A tryptophan lies at the heart of this site on L-2-amino-thiazoline-4-carboxylic acid hydrolase from an Armatimonadota bacterium. Around it are nonpolar helical side chains, a glycine-rich turn and several glutamates. An 84-residue minibinder was edited against this surface, each round starting from the best design so far, the incumbent. All complexes were modeled, so both structures and binding outcomes are predictions rather than measurements.

Target sequence, possibly one domain of the enzyme: MTKSHKLTPRTDVGEPKADLRDFCADLERGCVGSHRWEQVIDEPDRIGYHFTRCMWAEIFRELGEPELGFVICAGDEPAVESYNPKLAFKRTKVLMSGDEICDHIFYVKK

Starting binder: LEFLEELLKDEEFDDEELRRVKVAYRIFEKRYGPDVDPERREKILFALLVVLLLALRYKKDGIDKKEFIKEVIDAYKEIFFGNQ

Predicted structure:
Amino acid sequence: MTKSHKLTPRTDVGEPKADLRDFCADLERGCVGSHRWEQVIDEPDRIGYHFTRCMWAEIFRELGEPELGFVICAGDEPAVESYNPKLAFKRTKVLMSGDEICDHIFYVKK
Amino acid sequence: LEFLEELLKDEEFDDEELRRVKVAYRIFEKRYGPDVDPERREKILFALLVVLLLALRYKKDGIDKKEFIKEVIDAYKEIFFGNQ
């Protein structure tokens, strides 16, 4: 059995605004080739996106498993919180559920 | 990637699991594949396999929802950003 399938908690969190920008840059790199999006908010403490295509949504819906796919979509919030606990996430529309977009907002907690 | 390779090492896929993976690959190839650079394509295909396996384990074995979500996040990070 190889070691280290579990990641350690991040111990090197930076300034929340810088970490927000870094997290979102990483998010965008992780979406190349599998998503289509537009950045609709670009503020120092608040970055927002409209995702208009998502490969995961198309695949899980085609498989007849949108409920299972939605559990995966629920990962966006813990992902940003584990990156820096001063960051938060909100979304009101989800492609996986049949909405026209995902309206992701990542932001620094007040 | 060692965590992901160990996860997959002893898995046997039944016919329905294989069918679902083939459907996922076909959708990706048809709708996304032509415009994706080869190195990125390989990462996406591997992510499809791993995430579908994790989802099937979640559905079949009834593992904790938070554990499932954590495994998906960890897998995504390892595939696209490298293990720290």

Binder helices 2, 3 and 4 formed the starting interface, with helix 3 lying across that tryptophan, target W56. Edits always refer to the binder, and target residues are identified as such.

## Round 1

It was Y32F/V51T/G82L that came first, and predicted binding worsened. On helix 2, Y32 had hydrogen-bonded to target E58 and the backbone of target M55. F32 preserved the packing but lost those bonds, a plausible cost of removing the hydroxyl. On helix 3, T51 stayed against target W56 and also reached target I72, while L82 made no lasting contact.

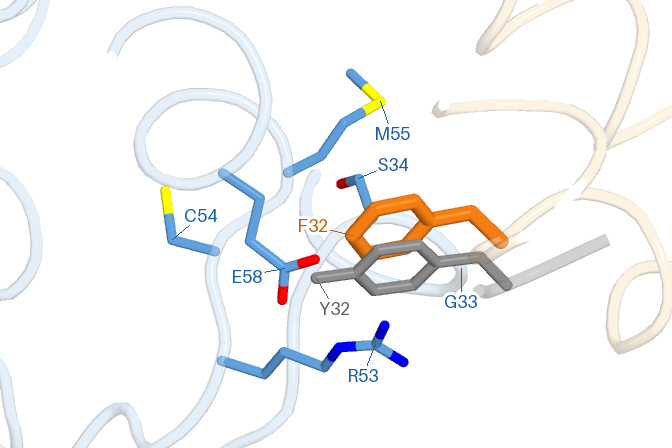
Y32F near target S34, R53, M55 and E58, with the old side chain gray, the new one orange and target residues blue. Each close-up shows one of several predicted models, with close polar atoms joined by dashes; the text counts only contacts that most of the models share.

## Round 2

The I27V/L52F/D74E variant showed much poorer predicted binding. Binder I27 had rested on target I59 and E62, L52 on target F60, and D74 on target L7. The variant could not be placed reliably, so its new contacts were unknown. Shortening one nonpolar side chain and enlarging another may have spoiled the fit.

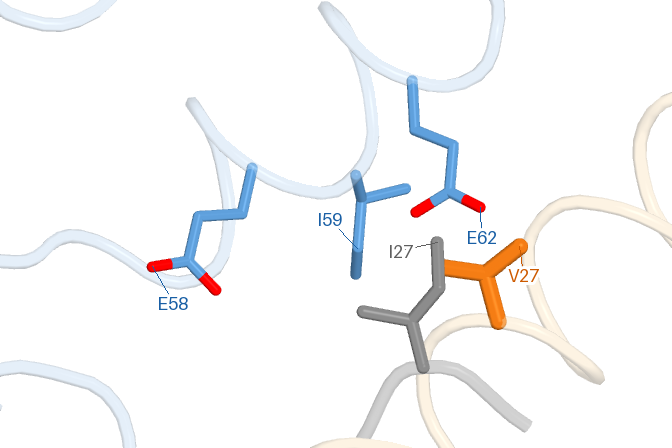
I27V beside target E58, I59 and E62.

## Round 3

The modeled outcome of Y32F/K70N was a strongly destabilized complex, with no dependable binding geometry. K70 on helix 4 had made no regular target contact. Suspicion therefore fell on the missing Y32 hydroxyl, although an indirect effect of K70N remained possible.

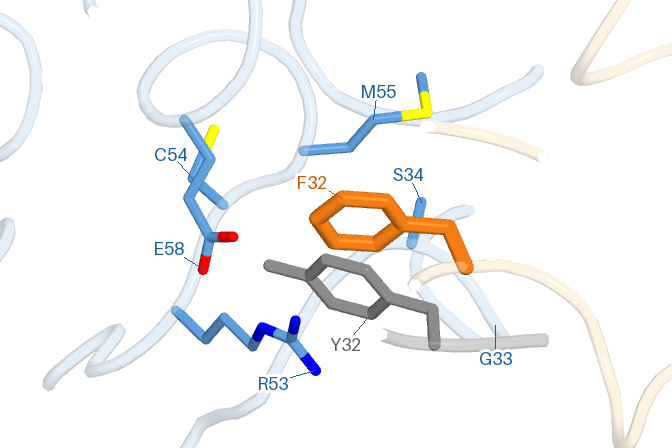
Y32F with target S34, R53, M55 and E58.

## Round 4

For I27V/R40E/F68T, the predicted call was sharply reduced binding, and the binder's position became uncertain. R40 on helix 3 had hydrogen-bonded to the backbone of target R29, G30 and V32. Arginine can donate hydrogen bonds to backbone carbonyls, whereas charged glutamate cannot. F68T also removed a ring from target V71 and I72, and I27 was shortened again, leaving several possible causes.

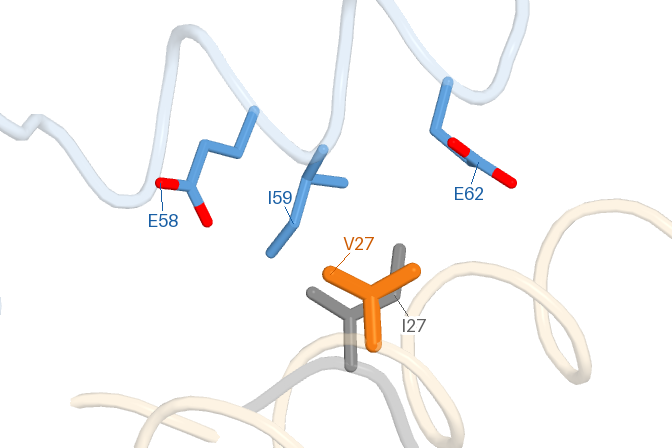
I27V facing target E58, I59 and E62.

## Round 5

Next came E6Q/Y76F, and predicted binding worsened greatly. Position 6 on helix 1 stayed clear of the target. Y76 on helix 4 had lain against target G30 and hydrogen-bonded to its backbone, but F76 met target W56 instead. The binder shifted, and Y32 lost its bond to the target M55 backbone. This suggested that the Y76 hydroxyl helped hold the whole binder in register.

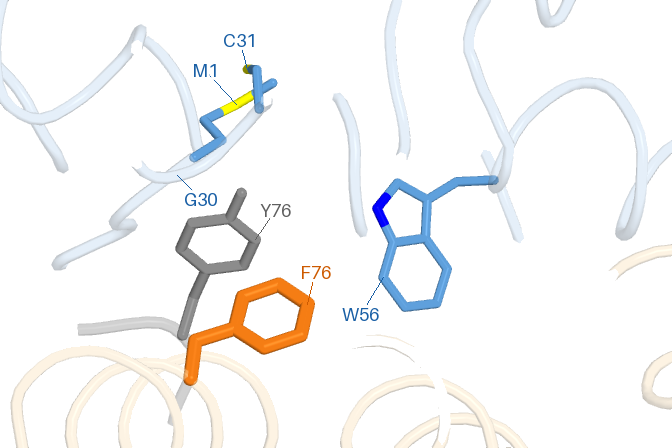
Y76F near target G30, C31 and W56.

## Round 6

The E2Q/Y32M variant showed far weaker computed binding and no trustworthy arrangement. E2 had been outside the interface. Methionine at 32 offered neither the ring that had lain against target S34, R53, M55 and E58 nor the hydroxyl, making it the likelier cause.

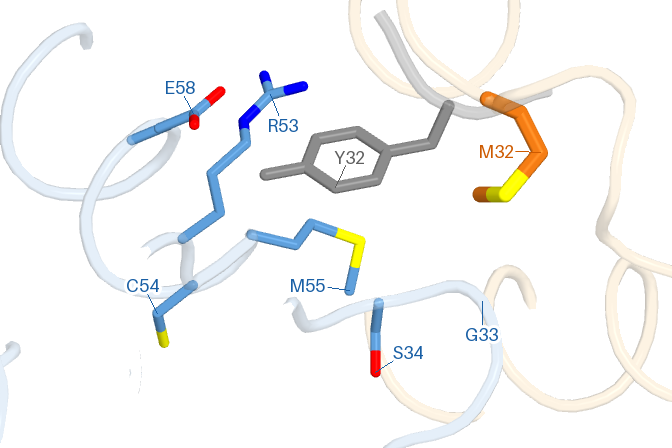
Y32M, with the variant laid onto the earlier design's pose, near target S34, R53, M55 and E58.

## Round 7

F3L/V23I/A47R destabilized the modeled complex. Position 3 remained out of contact, while I23 and R47 kept their predecessors' partners, target L63 and W56 respectively. The binder moved, however, and its R31 lost a salt bridge to target E62 and approached the like-charged target R53. Replacing a small alanine with a long, charged arginine against the tryptophan may have forced that movement.

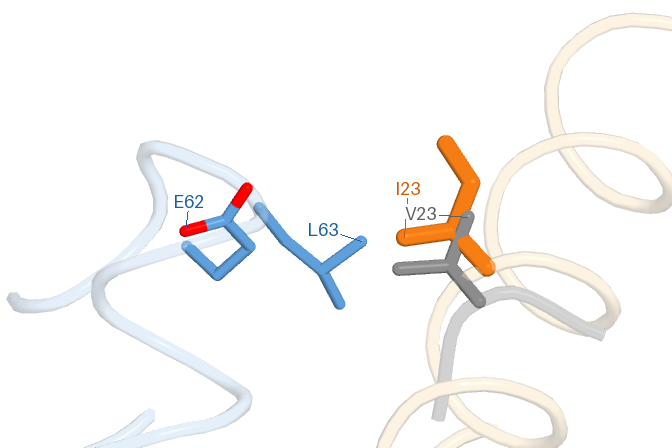
V23I beside target E62 and L63.

## Round 8

The prediction for R20M/F28L/Y76R was severely reduced binding, without a credible docked structure. Methionine could not reproduce the salt bridge from R20 to target E65. Leucine offered less surface than F28 had presented to target M55, and arginine replaced the tyrosine at target G30. Any of these could have contributed.

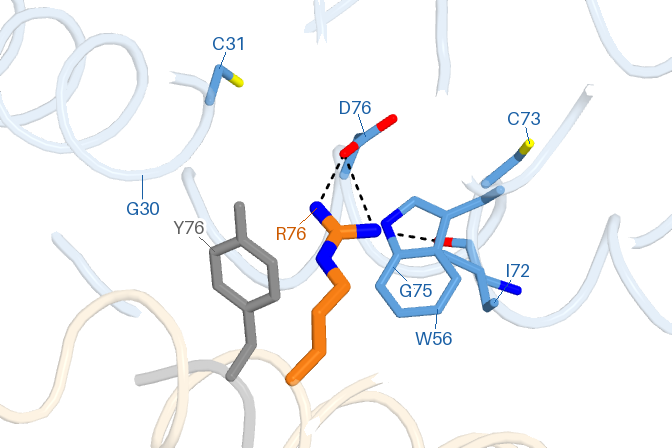
Y76R among target G30, C31, W56 and I72.

## Round 9

With F3Q/L52A/F68Y, predicted binding fell steeply, and the model settled on no clear placement. L52A removed most of the side chain covering target F60, while F68Y brought a hydroxyl toward nonpolar target V71 and I72. F3 had made no target contact, though its replacement could have affected the binder's fold.

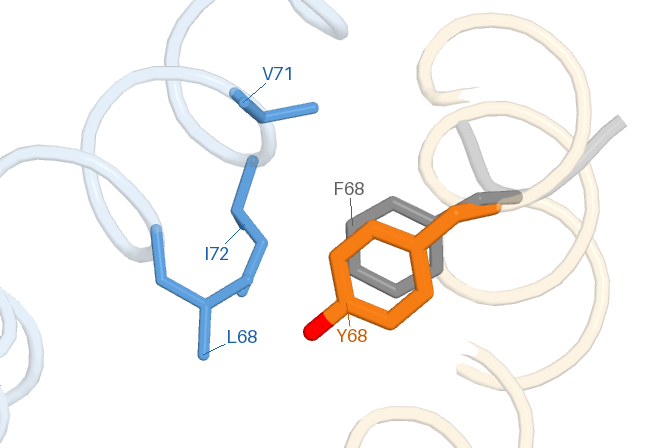
F68Y, with the variant laid onto the earlier design's pose, beside target L68, V71 and I72.

## Round 10

The L48F/K59R variant showed much worse predicted binding, with its orientation unresolved. Both edits were on helix 3. L48 had nestled among target M55, W56 and I59, where a rigid ring may have been too bulky. K59R retained the positive charge that had paired with target E65 but changed its shape and reach.

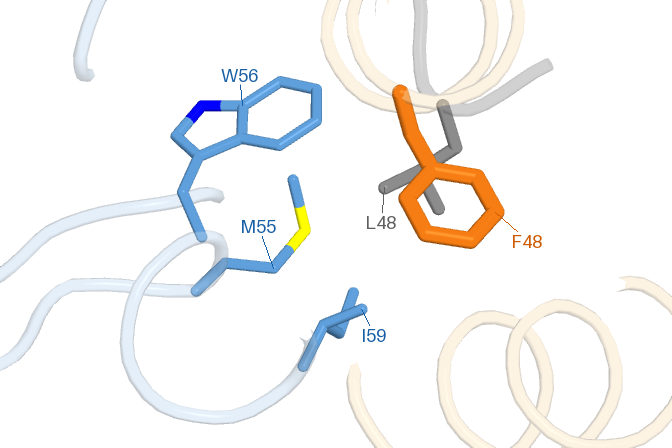
L48F, with the variant laid onto the earlier design's pose, against target M55, W56 and I59.

## Round 11

The computed outcome of R40L/Y58W was a greatly destabilized complex. L40 still touched target V32 but could not make arginine's hydrogen bonds to the target backbone. W58 stayed on target L68, as the tyrosine had. Packing also thinned elsewhere, including between binder L48 and target M55. As in round 4, the result fitted a need for a hydrogen-bond donor at 40.

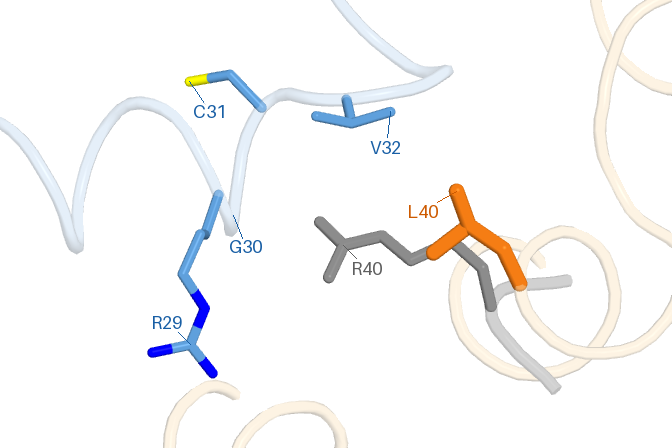
R40L beside target R29, G30, C31 and V32.

## Round 12

For D37S/V72I/Y76T, the predicted call was a large loss of binding. Loop position 37 remained off the target. The new isoleucine at binder position 72 lost valine's contact with target I72, and T76 no longer engaged target G30. Threonine has a hydroxyl, but probably held it too close to the helix to substitute for tyrosine.

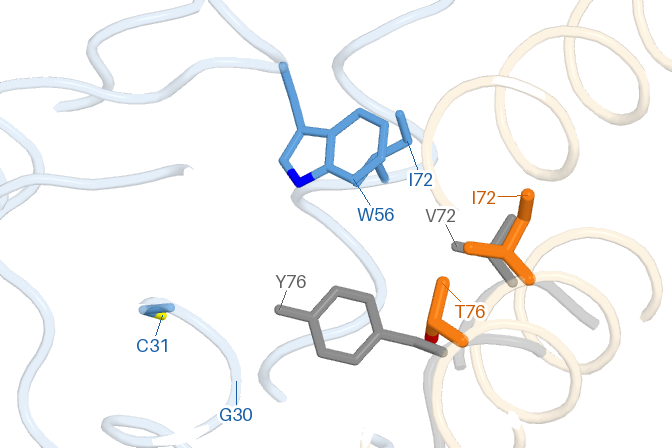
Y76T and V72I near target G30, C31, W56 and I72.

## Round 13

Then came L48I/E67K/G82L, and predicted binding improved, making this the incumbent. I48 met the same target residues as leucine had: M55, W56 and I59. Neither K67 nor L82 engaged the target steadily, and binder R40 lost its packing against target G30. The contacts did not explain the gain. Isoleucine's branching may have fitted better, or the helix 4 edits may have steadied the binder.

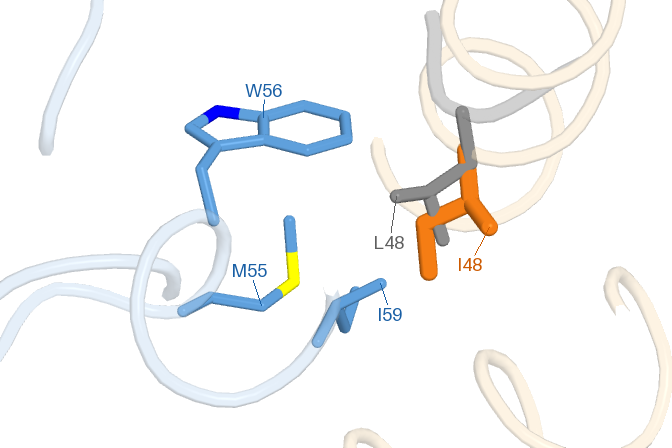
L48I against target M55, W56 and I59.

## Round 14

The R20Y/D37T variant showed better predicted binding and became the incumbent, retaining the edits from round 13. On helix 2, R20 had touched target L63 and formed a salt bridge with target E65. Y20 lay against both and hydrogen-bonded to the glutamate. A ring with a polar tip plausibly suited this mixed surface. T37 made no persistent contact, but its contribution could not be separated.

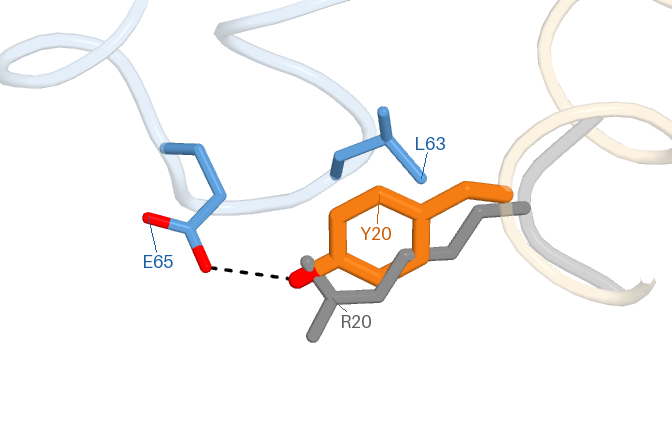
R20Y beside target L63 and E65.

## Round 15

V36M/K59R/K60E strongly destabilized the modeled complex, leaving no reliable fit. Methionine lengthened a loop side chain that had rested on target G33. K60 had not contacted the target, but its charge reversal lay next to the salt bridge between K59 and target E65, and might have repelled that glutamate. K59R had now accompanied large predicted losses twice, never alone.

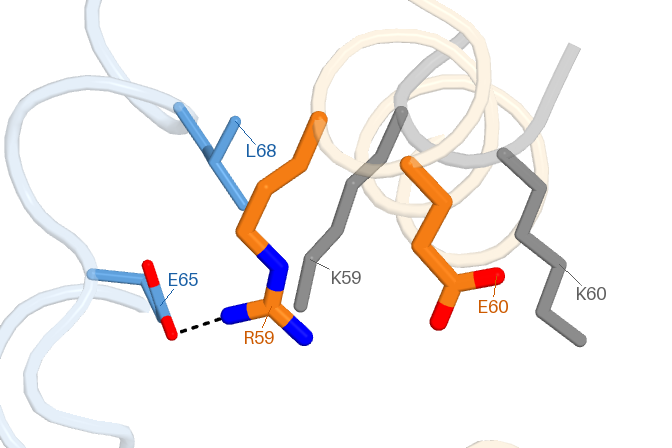
K59R and K60E near target E65 and L68.

## Round 16

The prediction for E16K/Y32F/Y58M was much weaker binding, and the binder's placement was uncertain. E16 had been away from the interface. Y58M removed the ring lying on target L68, while Y32F again removed the hydroxyl serving target M55 and E58. The incumbent's gains apparently could not offset this combination.

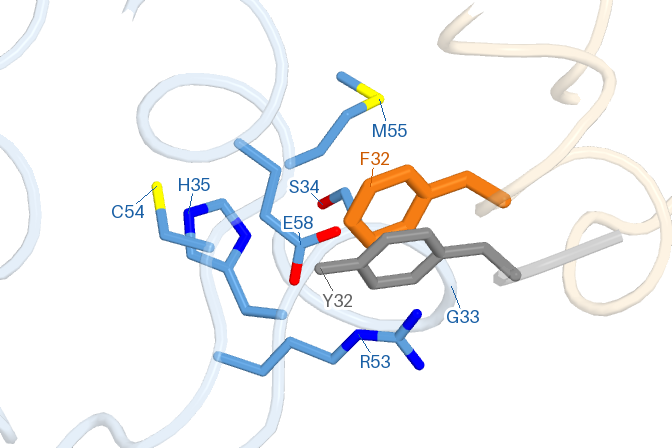
Y32F near target S34, R53, M55 and E58.

## Round 17

Under Y32F/I73V, predicted binding deteriorated badly, and no convincing complex emerged. I73 on helix 4 had covered target G75 and A79, small residues that a shorter valine might struggle to reach. The missing Y32 hydroxyl again offered another explanation.

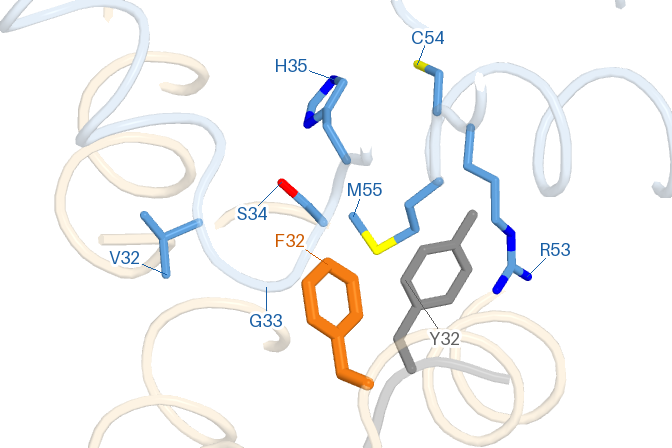
Y32F, with the variant laid onto the earlier design's pose, near target G33, S34, R53 and M55.

## Round 18

The Y32F/K77F variant showed far poorer computed binding. F77 reached target H5 and A79, where lysine had made no steady contact. The binder shifted, however, and F32 lay against target G33, S34 and M55 without tyrosine's hydrogen bonds. Binder F28 also left target M55. New nonpolar contact at the edge seemingly did not make up for the disturbed interface.

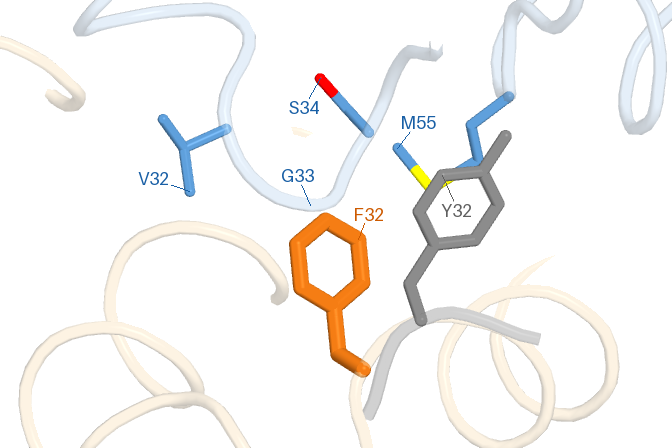
Y32F, with the old binder laid onto the new pose, near target V32, G33, S34 and M55.

## Round 19

The modeled outcome of A55L/D74K was a substantially destabilized complex. On helix 3, L55 kept alanine's contacts with target F60 and L68 and added target V71 and I72. K74 touched target L7, which D74 no longer did in the incumbent. Yet binder R40 lost its hydrogen bond to the target R29 backbone, and Y32 lost its packing on target R53. The larger leucine may have levered these residues away.

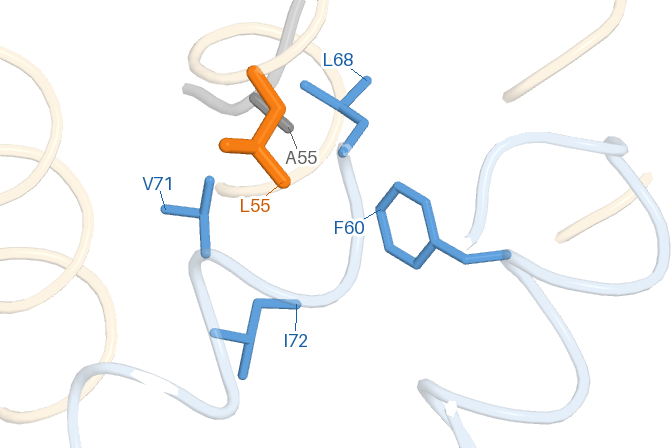
A55L among target F60, L68, V71 and I72.

## What the predictions favor

The best design came from round 14 and carried R20Y/D37T/L48I/E67K/G82L. Its predicted binding was far better than that of the starting design, and its interface was modeled with confidence.

Final binder: LEFLEELLKDEEFDDEELRYVKVAYRIFEKRYGPDVTPERREKILFAILVVLLLALRYKKDGIDKKKFIKEVIDAYKEIFFLNQ

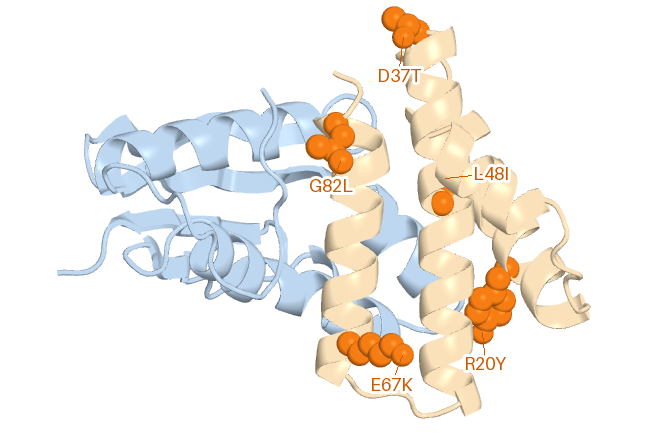
The whole final complex, with the target pale blue, the binder pale orange and side chains that differ from the start as orange spheres.

No edit was tested alone, so preferences at individual positions remain inferences. The clearest pattern concerned binder residues that hydrogen-bonded to the target backbone: Y32 to target M55, R40 to target R29, G30 and V32, and Y76 to target G30. Every variant replacing one of them had worse predicted binding. The predictions favor tyrosine at 32 and 76, with both ring and hydroxyl, and arginine at 40.

In the nonpolar core, they favor a close fit. Binder I48 suited target M55, W56 and I59, with small A47 and V51 also against the tryptophan. Binder L52 and A55 covered target F60, I27 and F28 met target I59 and M55 respectively, and F68 lay on target V71 and I72. At the acidic rim, the favored arrangement put binder Y20 and K59 against target E65, and R31 against target E58.

The predictions argue against removing those hydrogen-bonding groups, adding bulk at binder positions 47, 48 or 55, or trimming the nonpolar side chains at 27, 52 and 68. Even conservative swaps such as K59R deserve caution, and added contacts are a poor trade when they come at the expense of the bonds to the target backbone.